Researcher: The target is ferrous iron transport protein A from Atopobiaceae: MAEAPVASSGGGPALPLSLANPGSVLTVRKVRRGAAAQHLANLGFVEGAQVRVVNQTSAGTIVSIKGSQLGLDRDTARQVMCC
The starting binder is a nanobody, numbered sequentially along its chain: QVQLQESGGGLVQPGGSLRLSCAASGRTPDSYKDSWFRQAPGKEREFVAVASRTGGDAFYADSVQGRFTVSRDDAKNTVYLQMNSLKPEDTAVYYCAITDFGYFGLTAKYWGQGTQVTVSA

The two are predicted to dock like this:
């Protein structure tokens, strides 16, 4: 059987996108406050959006969102909280 | 198939430290993560920490950030939770887990049996 999420209430823990394995499809819970938050929202990183992790590199996370691929540096990827 | 065994729990005074260990009976893919959860009496199990095995990245619940650190001795197939500046609110049964962070969020592949940590004067 498929593995169940570890959270018992309120959904699973929201974790930084930087921790997700390549190939994962995750739902954005929120973007933490910071200089990049508005820019990320304009790119589609809003609550409920789906994001696919294309690759994780030492420089950051490559994702697909809204049909486009883009790279987020490591610090920016840490601001996108997903489940 | 893989079994996890926690150890290192006990009674400690506020402000003290403990290190929990989690020994695994077998190897798992390096893409899996090492996680810790805890459950206090009368409460639901809650997330404590998660760490990647490569790259050194980790994330902690707000309540423990800056006080707890996850580490791994890969040769011993053992994960540690260093707990400093302990508070009575940290009293709980602590569980290690081997987890994956992917399509269904954070999912546990294996759970330990738990070890009691009690922080009391």
């Amino acid at each position: 059987m498929a593995e169940a999420p570890v959270a018992s209430s309120g959904g699973g823990p929201a974790l930084p996108l930087s921790l997700a394995n390549p190939g994962s499809v995750l739902t954005v819970r929120k973007v933490r406050r910071g200089a990049a938050a508005q820019h990320l929202a304009n790119l589609g990183f809003v609550e409920g959006a789906q994001v696919r992790v294309v690759n994780q590199t030492s420089a950051g996370t490559i994702v697909s969102i809204k049909g486009s691929q883009l790279g987020l540096d490591r610090d920016t990827a840490r601001q996108v909280m997903c489940c | 198939q893989v079994q996890l065994q926690e150890s290192g729990g006990g009674l400690v005074q506020p402000g003290g430290s403990l290190r929990l260990s989690c020994a695994a009976s077998g190897r798992t893919p390096d893409s899996y993560k090492d996680s810790w959860f805890r459950q206090a009496p009368g409460k639901e199990r809650e997330f404590v920490a998660v760490a990647s095995r490569t790259g050194g990245d980790a994330f902690y619940a707000d309540s423990v950030q800056g006080r707890f650190t996850v580490s791994r001795d890969d040769a011993k197939n053992t994960v540690y939770l260093q707990m400093n500046s302990l508070k009575p609110e940290d009293t709980a049964v602590y569980y290690c887990a081997i987890t994956d962070f992917g399509y269904f969020g954070l999912t546990a592949k294996y759970w330990g049996q738990g070890t009691q940590v009690t922080v009391s004067a």
Where do they meet?

Modeller: The binder's CDR3 and framework lie against the target's N-terminal stretch and a hydrophobic patch around target L15, L19 and L26. CDR1 touches target L19 and N21, while CDR2 reaches helical residues including S18 and R78. All structures and binding effects here are computed, not measured. Each step is compared with the parent, the best design so far.

Researcher: If the parent acquires S31G/L106S, which way does binding move?

Modeller: Sharply downward, most likely, with no reliable pose. In the parent, CDR1's S31 makes a backbone hydrogen bond to target N21, and CDR3's L106 packs against target V6, P13 and L15. Small, polar serine probably covers that greasy surface poorly, though either replacement could be responsible.

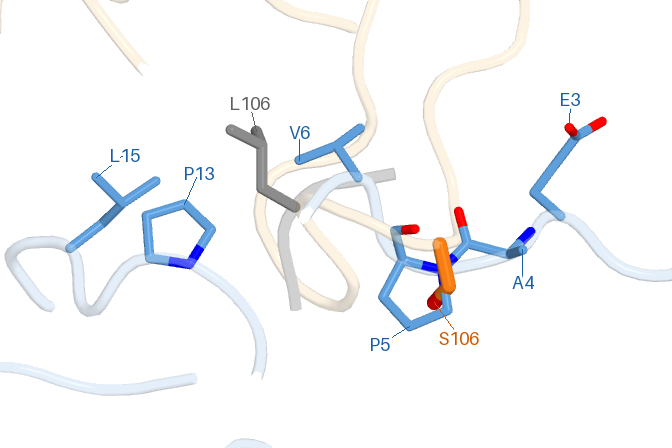
L106S overlaid on the parent's pose near target V6, P13 and L15, with the old side chain gray, the new one orange and target residues blue. In every panel, a dashed line is a polar contact in that particular model; some don't hold up in repeat predictions, and the text doesn't count them.

Researcher: Does V50Y reduce affinity?

Modeller: Yes, the predicted loss is large, and no dependable pose emerges. V50 in CDR2 rests against target L15, where a tyrosine ring may be too bulky.

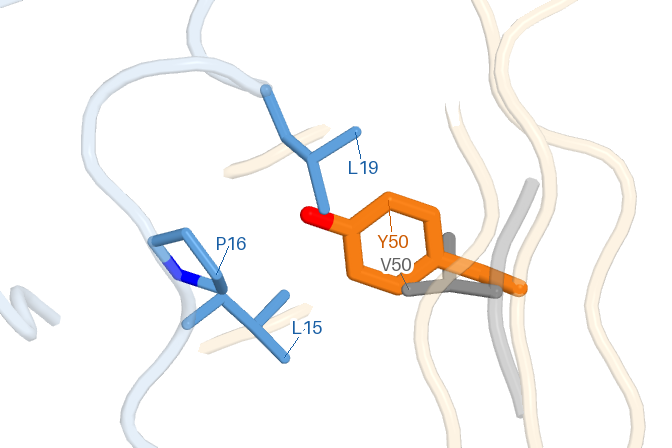
V50Y overlaid on the parent's pose, with target L15, P16 and L19.

Researcher: Tell me whether G105V/K109G affects binding.

Modeller: It seems to: predicted binding weakens greatly, leaving the pose uncertain. In CDR3, G105 grazes target C83 and K109 lies against target E3. Valine may restrict the loop, or glycine may sacrifice a useful contact; the pair can't be separated.

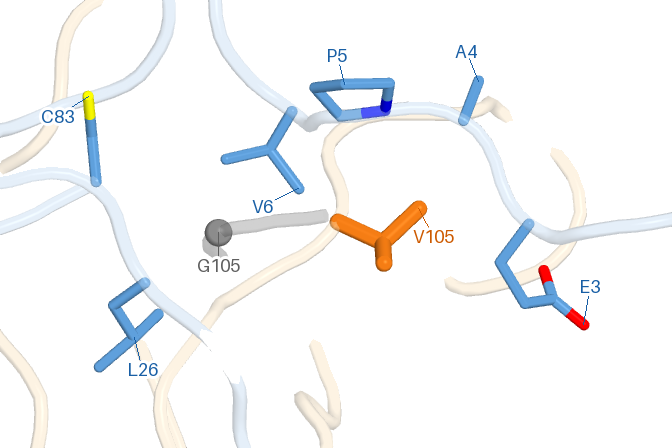
G105V overlaid on the parent's pose, with target V6, L26 and C83.

Researcher: What is the impact of D57W?

Modeller: Predicted binding strength decreases. D57 in CDR2 hydrogen-bonds to target S18, touches L19 and forms a salt bridge with R78. Tryptophan lies against target R74 and R78 but makes neither polar interaction, suggesting that this basic patch prefers an acid to a large ring.

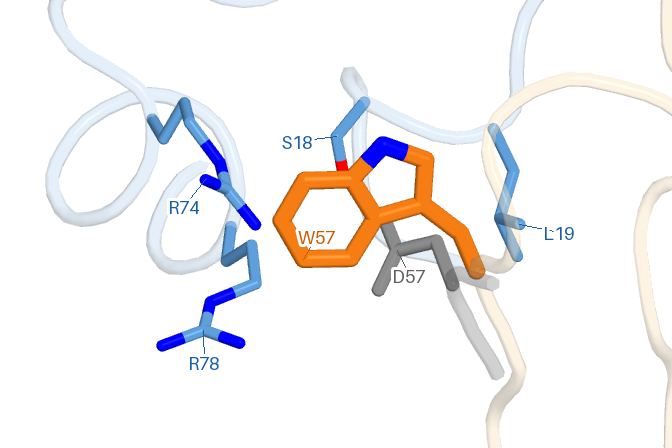
D57W with target S18, L19, R74 and R78.

Researcher: Suppose the parent takes L106I. Where does binding go?

Modeller: Steeply downward, in the prediction, with no trustworthy pose. Besides packing against target V6, P13 and L15, L106 pairs its backbone with V6. Isoleucine is just as hydrophobic but branches nearer the backbone, so shape appears to matter. This also makes L106S a plausible cause of the earlier loss.

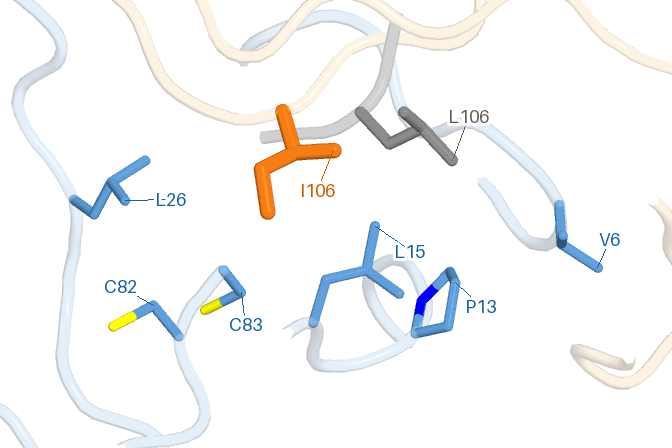
L106I with target V6, P13, L15 and L26.

Researcher: Does D57E/A58T lower affinity?

Modeller: No, it is predicted to raise it, and this design becomes the parent. E57 keeps the contacts with target S18 and L19 and forms salt bridges with both R74 and R78. Glutamate's extra carbon probably supplies the reach. Position 58 goes from brushing target L19 to having no consistent contact. That points toward E57, although the replacements aren't tested separately.

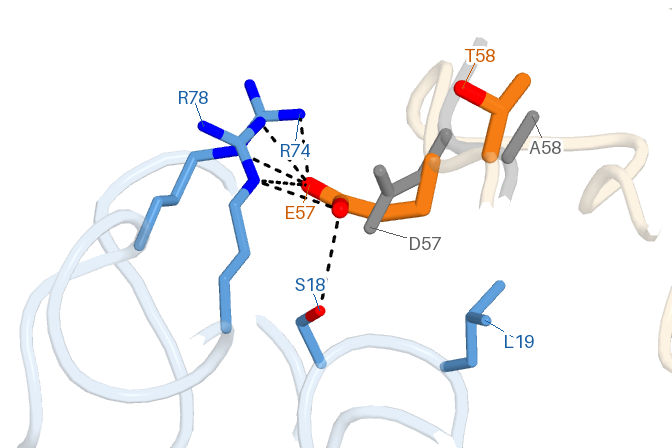
D57E/A58T with target S18, L19, R74 and R78.

Researcher: Does A108L affect binding?

Modeller: Apparently so: modelled binding weakens greatly. A108 in CDR3 lightly touches target A2, A4 and V6, whereas leucine only skims P5. Binder F47 loses target P13 and binder G55 loses its bond to target R74, though new contacts form elsewhere. The larger side chain may displace the target's N-terminal stretch.

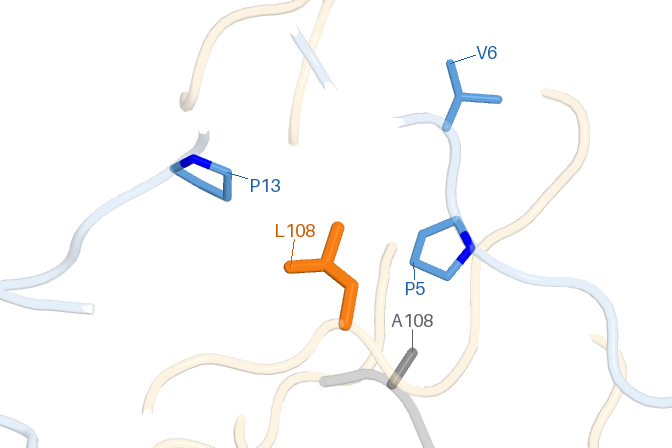
A108L with target P5, V6 and P13.

Researcher: Identify the impact of F101I/G102H.

Modeller: Computed binding strength falls sharply, and the complex has no convincing pose. F101 in CDR3 nestles among target L15, L19, A20, L26 and C82, while G102 skims target S24 to L26. Isoleucine may underfill the ring's space, but histidine could contribute too.

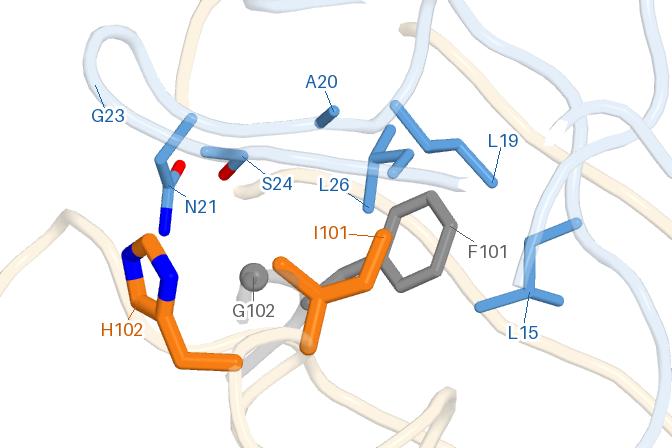
F101I/G102H with target L15, L19, A20, S24 and L26.

Researcher: Which direction would binding take with F101P/T107G?

Modeller: Far downward, most likely, again without a reliable pose. Proline removes F101's ring and its backbone NH. Glycine removes the side chain with which T107, also in CDR3, hydrogen-bonds to target E3 and packs against E3 and A4. Losing the ring is a reasonable suspect, but it isn't isolated.

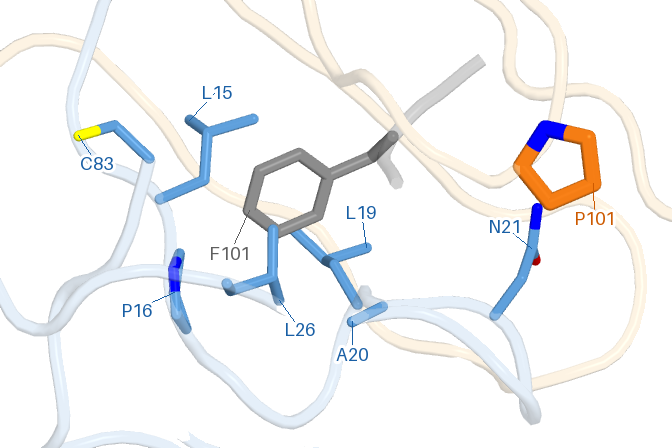
F101P overlaid on the parent's pose, with target L15, L19, A20 and L26.

Researcher: Does S52L/G55V reduce affinity?

Modeller: Yes, by a large predicted margin. In CDR2, L52 packs against target L19, which serine only brushed, but V55 lacks glycine's backbone hydrogen bond to target R74. Binder S31 also loses its bond to target N21. The extra bulk may distort the loop, outweighing the added packing.

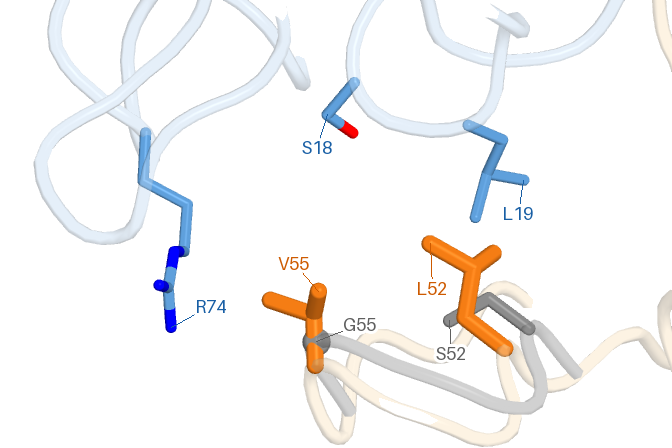
S52L/G55V with target S18, L19 and R74.

Researcher: Tell me whether D100R changes binding.

Modeller: It seems to: predicted binding improves, giving a new parent. D100 in CDR3 hydrogen-bonds to target N21 but sits near target E3, another negative charge. Arginine gives up that bond and forms a salt bridge with E3, while binder K109 loses its own bridge to E3 and binder F101 gains a backbone bond to N21. Relief of the repulsion probably helps.

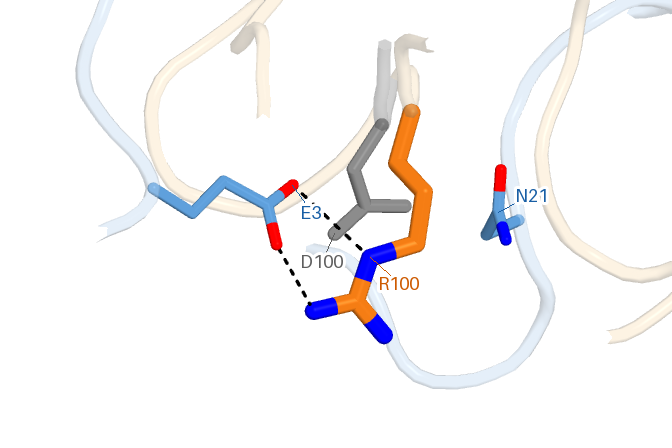
D100R with target E3 and N21.

Researcher: What does K33I/T107M do to binding strength?

Modeller: It decreases in the prediction. K33 in CDR1 packs against target L19 and hydrogen-bonds to its backbone, whereas isoleucine makes no lasting contact. M107 still covers target E3, A4 and P5 but lacks threonine's hydrogen bond to E3. Either loss could matter.

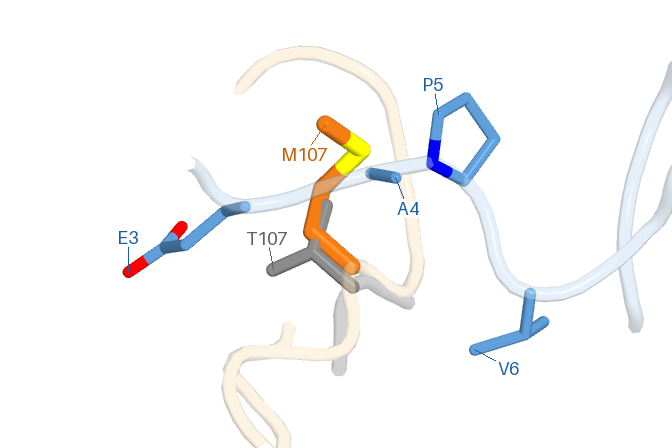
T107M with target E3, A4 and P5.

Researcher: If the parent gains G102I/Y103H, where does binding move?

Modeller: Probably nowhere; it stays flat and the parent is kept. I102 packs against target S24, which glycine only grazed. H103 retains tyrosine's contact with target V25, adds S24 and hydrogen-bonds to V25's backbone. These extra contacts bring no apparent benefit, but position 102 can evidently hold a side chain.

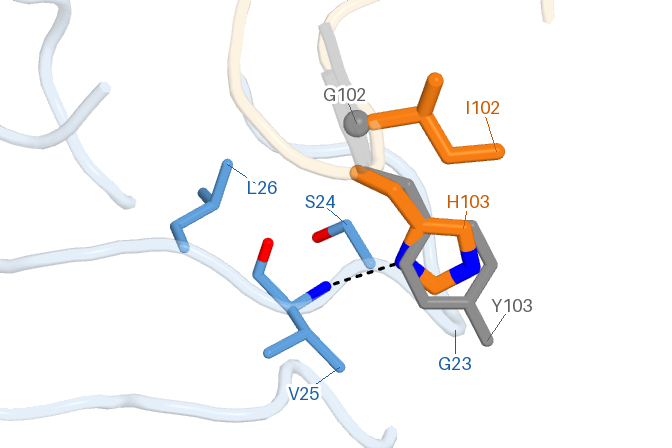
G102I/Y103H with target S24, V25 and L26.

Researcher: Does T107I reduce affinity?

Modeller: No, predicted affinity is about level, so threonine stays. Isoleucine packs against target E3 and A4 but loses the P5 contact and the hydrogen bond to E3. That bond looks dispensable, which shifts suspicion toward K33I in the earlier pair, although methionine may behave differently.

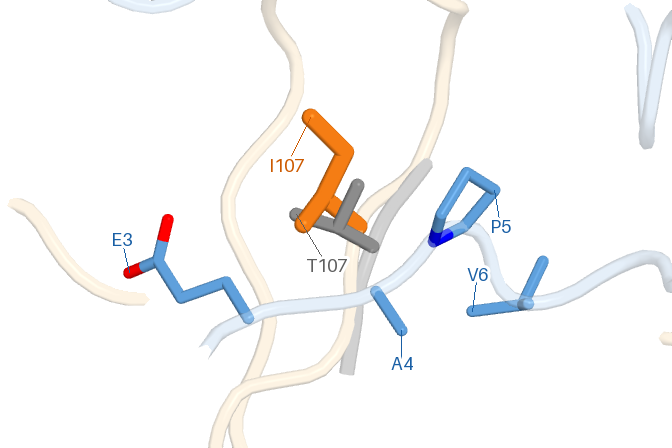
T107I with target E3, A4 and P5.

Researcher: Does Y103L affect binding?

Modeller: It doesn't appear to in the prediction, and the parent stands. Leucine rests against target V25 just as tyrosine does, so this CDR3 contact seems not to need an aromatic ring.

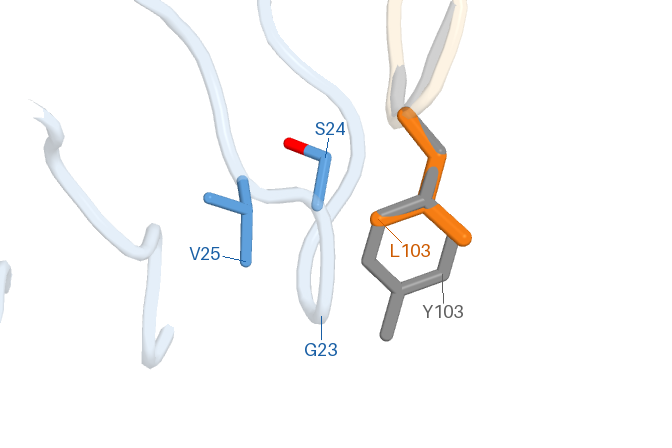
Y103L with target S24 and V25.

Researcher: Identify the impact of R100N.

Modeller: Expected binding strength is essentially unaffected, and arginine is retained. Asparagine trades the salt bridge with target E3 for hydrogen bonds to E3 and N21. Since a neutral residue does about as well, the gain from D100R probably owes more to removing the acid than to adding a positive charge.

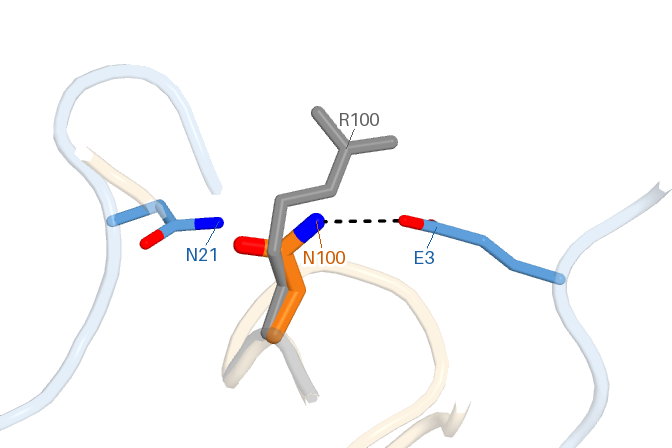
R100N with target E3 and N21.

Researcher: Which design is best overall?

Modeller: The one carrying D57E/A58T/D100R, which has a confidently modelled interface and is predicted to bind far better than the start: QVQLQESGGGLVQPGGSLRLSCAASGRTPDSYKDSWFRQAPGKEREFVAVASRTGGETFYADSVQGRFTVSRDDAKNTVYLQMNSLKPEDTAVYYCAITRFGYFGLTAKYWGQGTQVTVSA

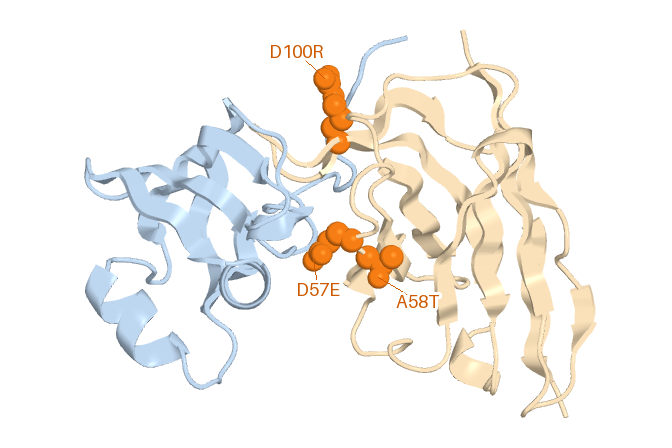
The whole final complex, with the target pale blue, the binder pale orange and side chains that differ from the start as orange spheres.

Researcher: What does this target want from a binder?

Modeller: The predictions favor a closely fitted hydrophobic core with compatible charges around it. Binder L106 covers target V6, P13 and L15, and even isoleucine is a poor substitute. Binder F101 fills the patch around target L15, L19 and L26, with F37, F47, F59 and W111 providing further aromatic packing. Keeping F101, and K33 against target L19, looks prudent, though both are changed only in pairs.

Around that core, they favor an acid at binder 57, apparently glutamate, facing target R74 and R78, and arginine or asparagine at binder 100 beside target E3. Binder 102, 103 and 107 tolerate some variation. They disfavor aspartate at 100, tryptophan at 57, added bulk at 50 or 108, and the paired replacements tried at 52 and 55 or at 105 and 109.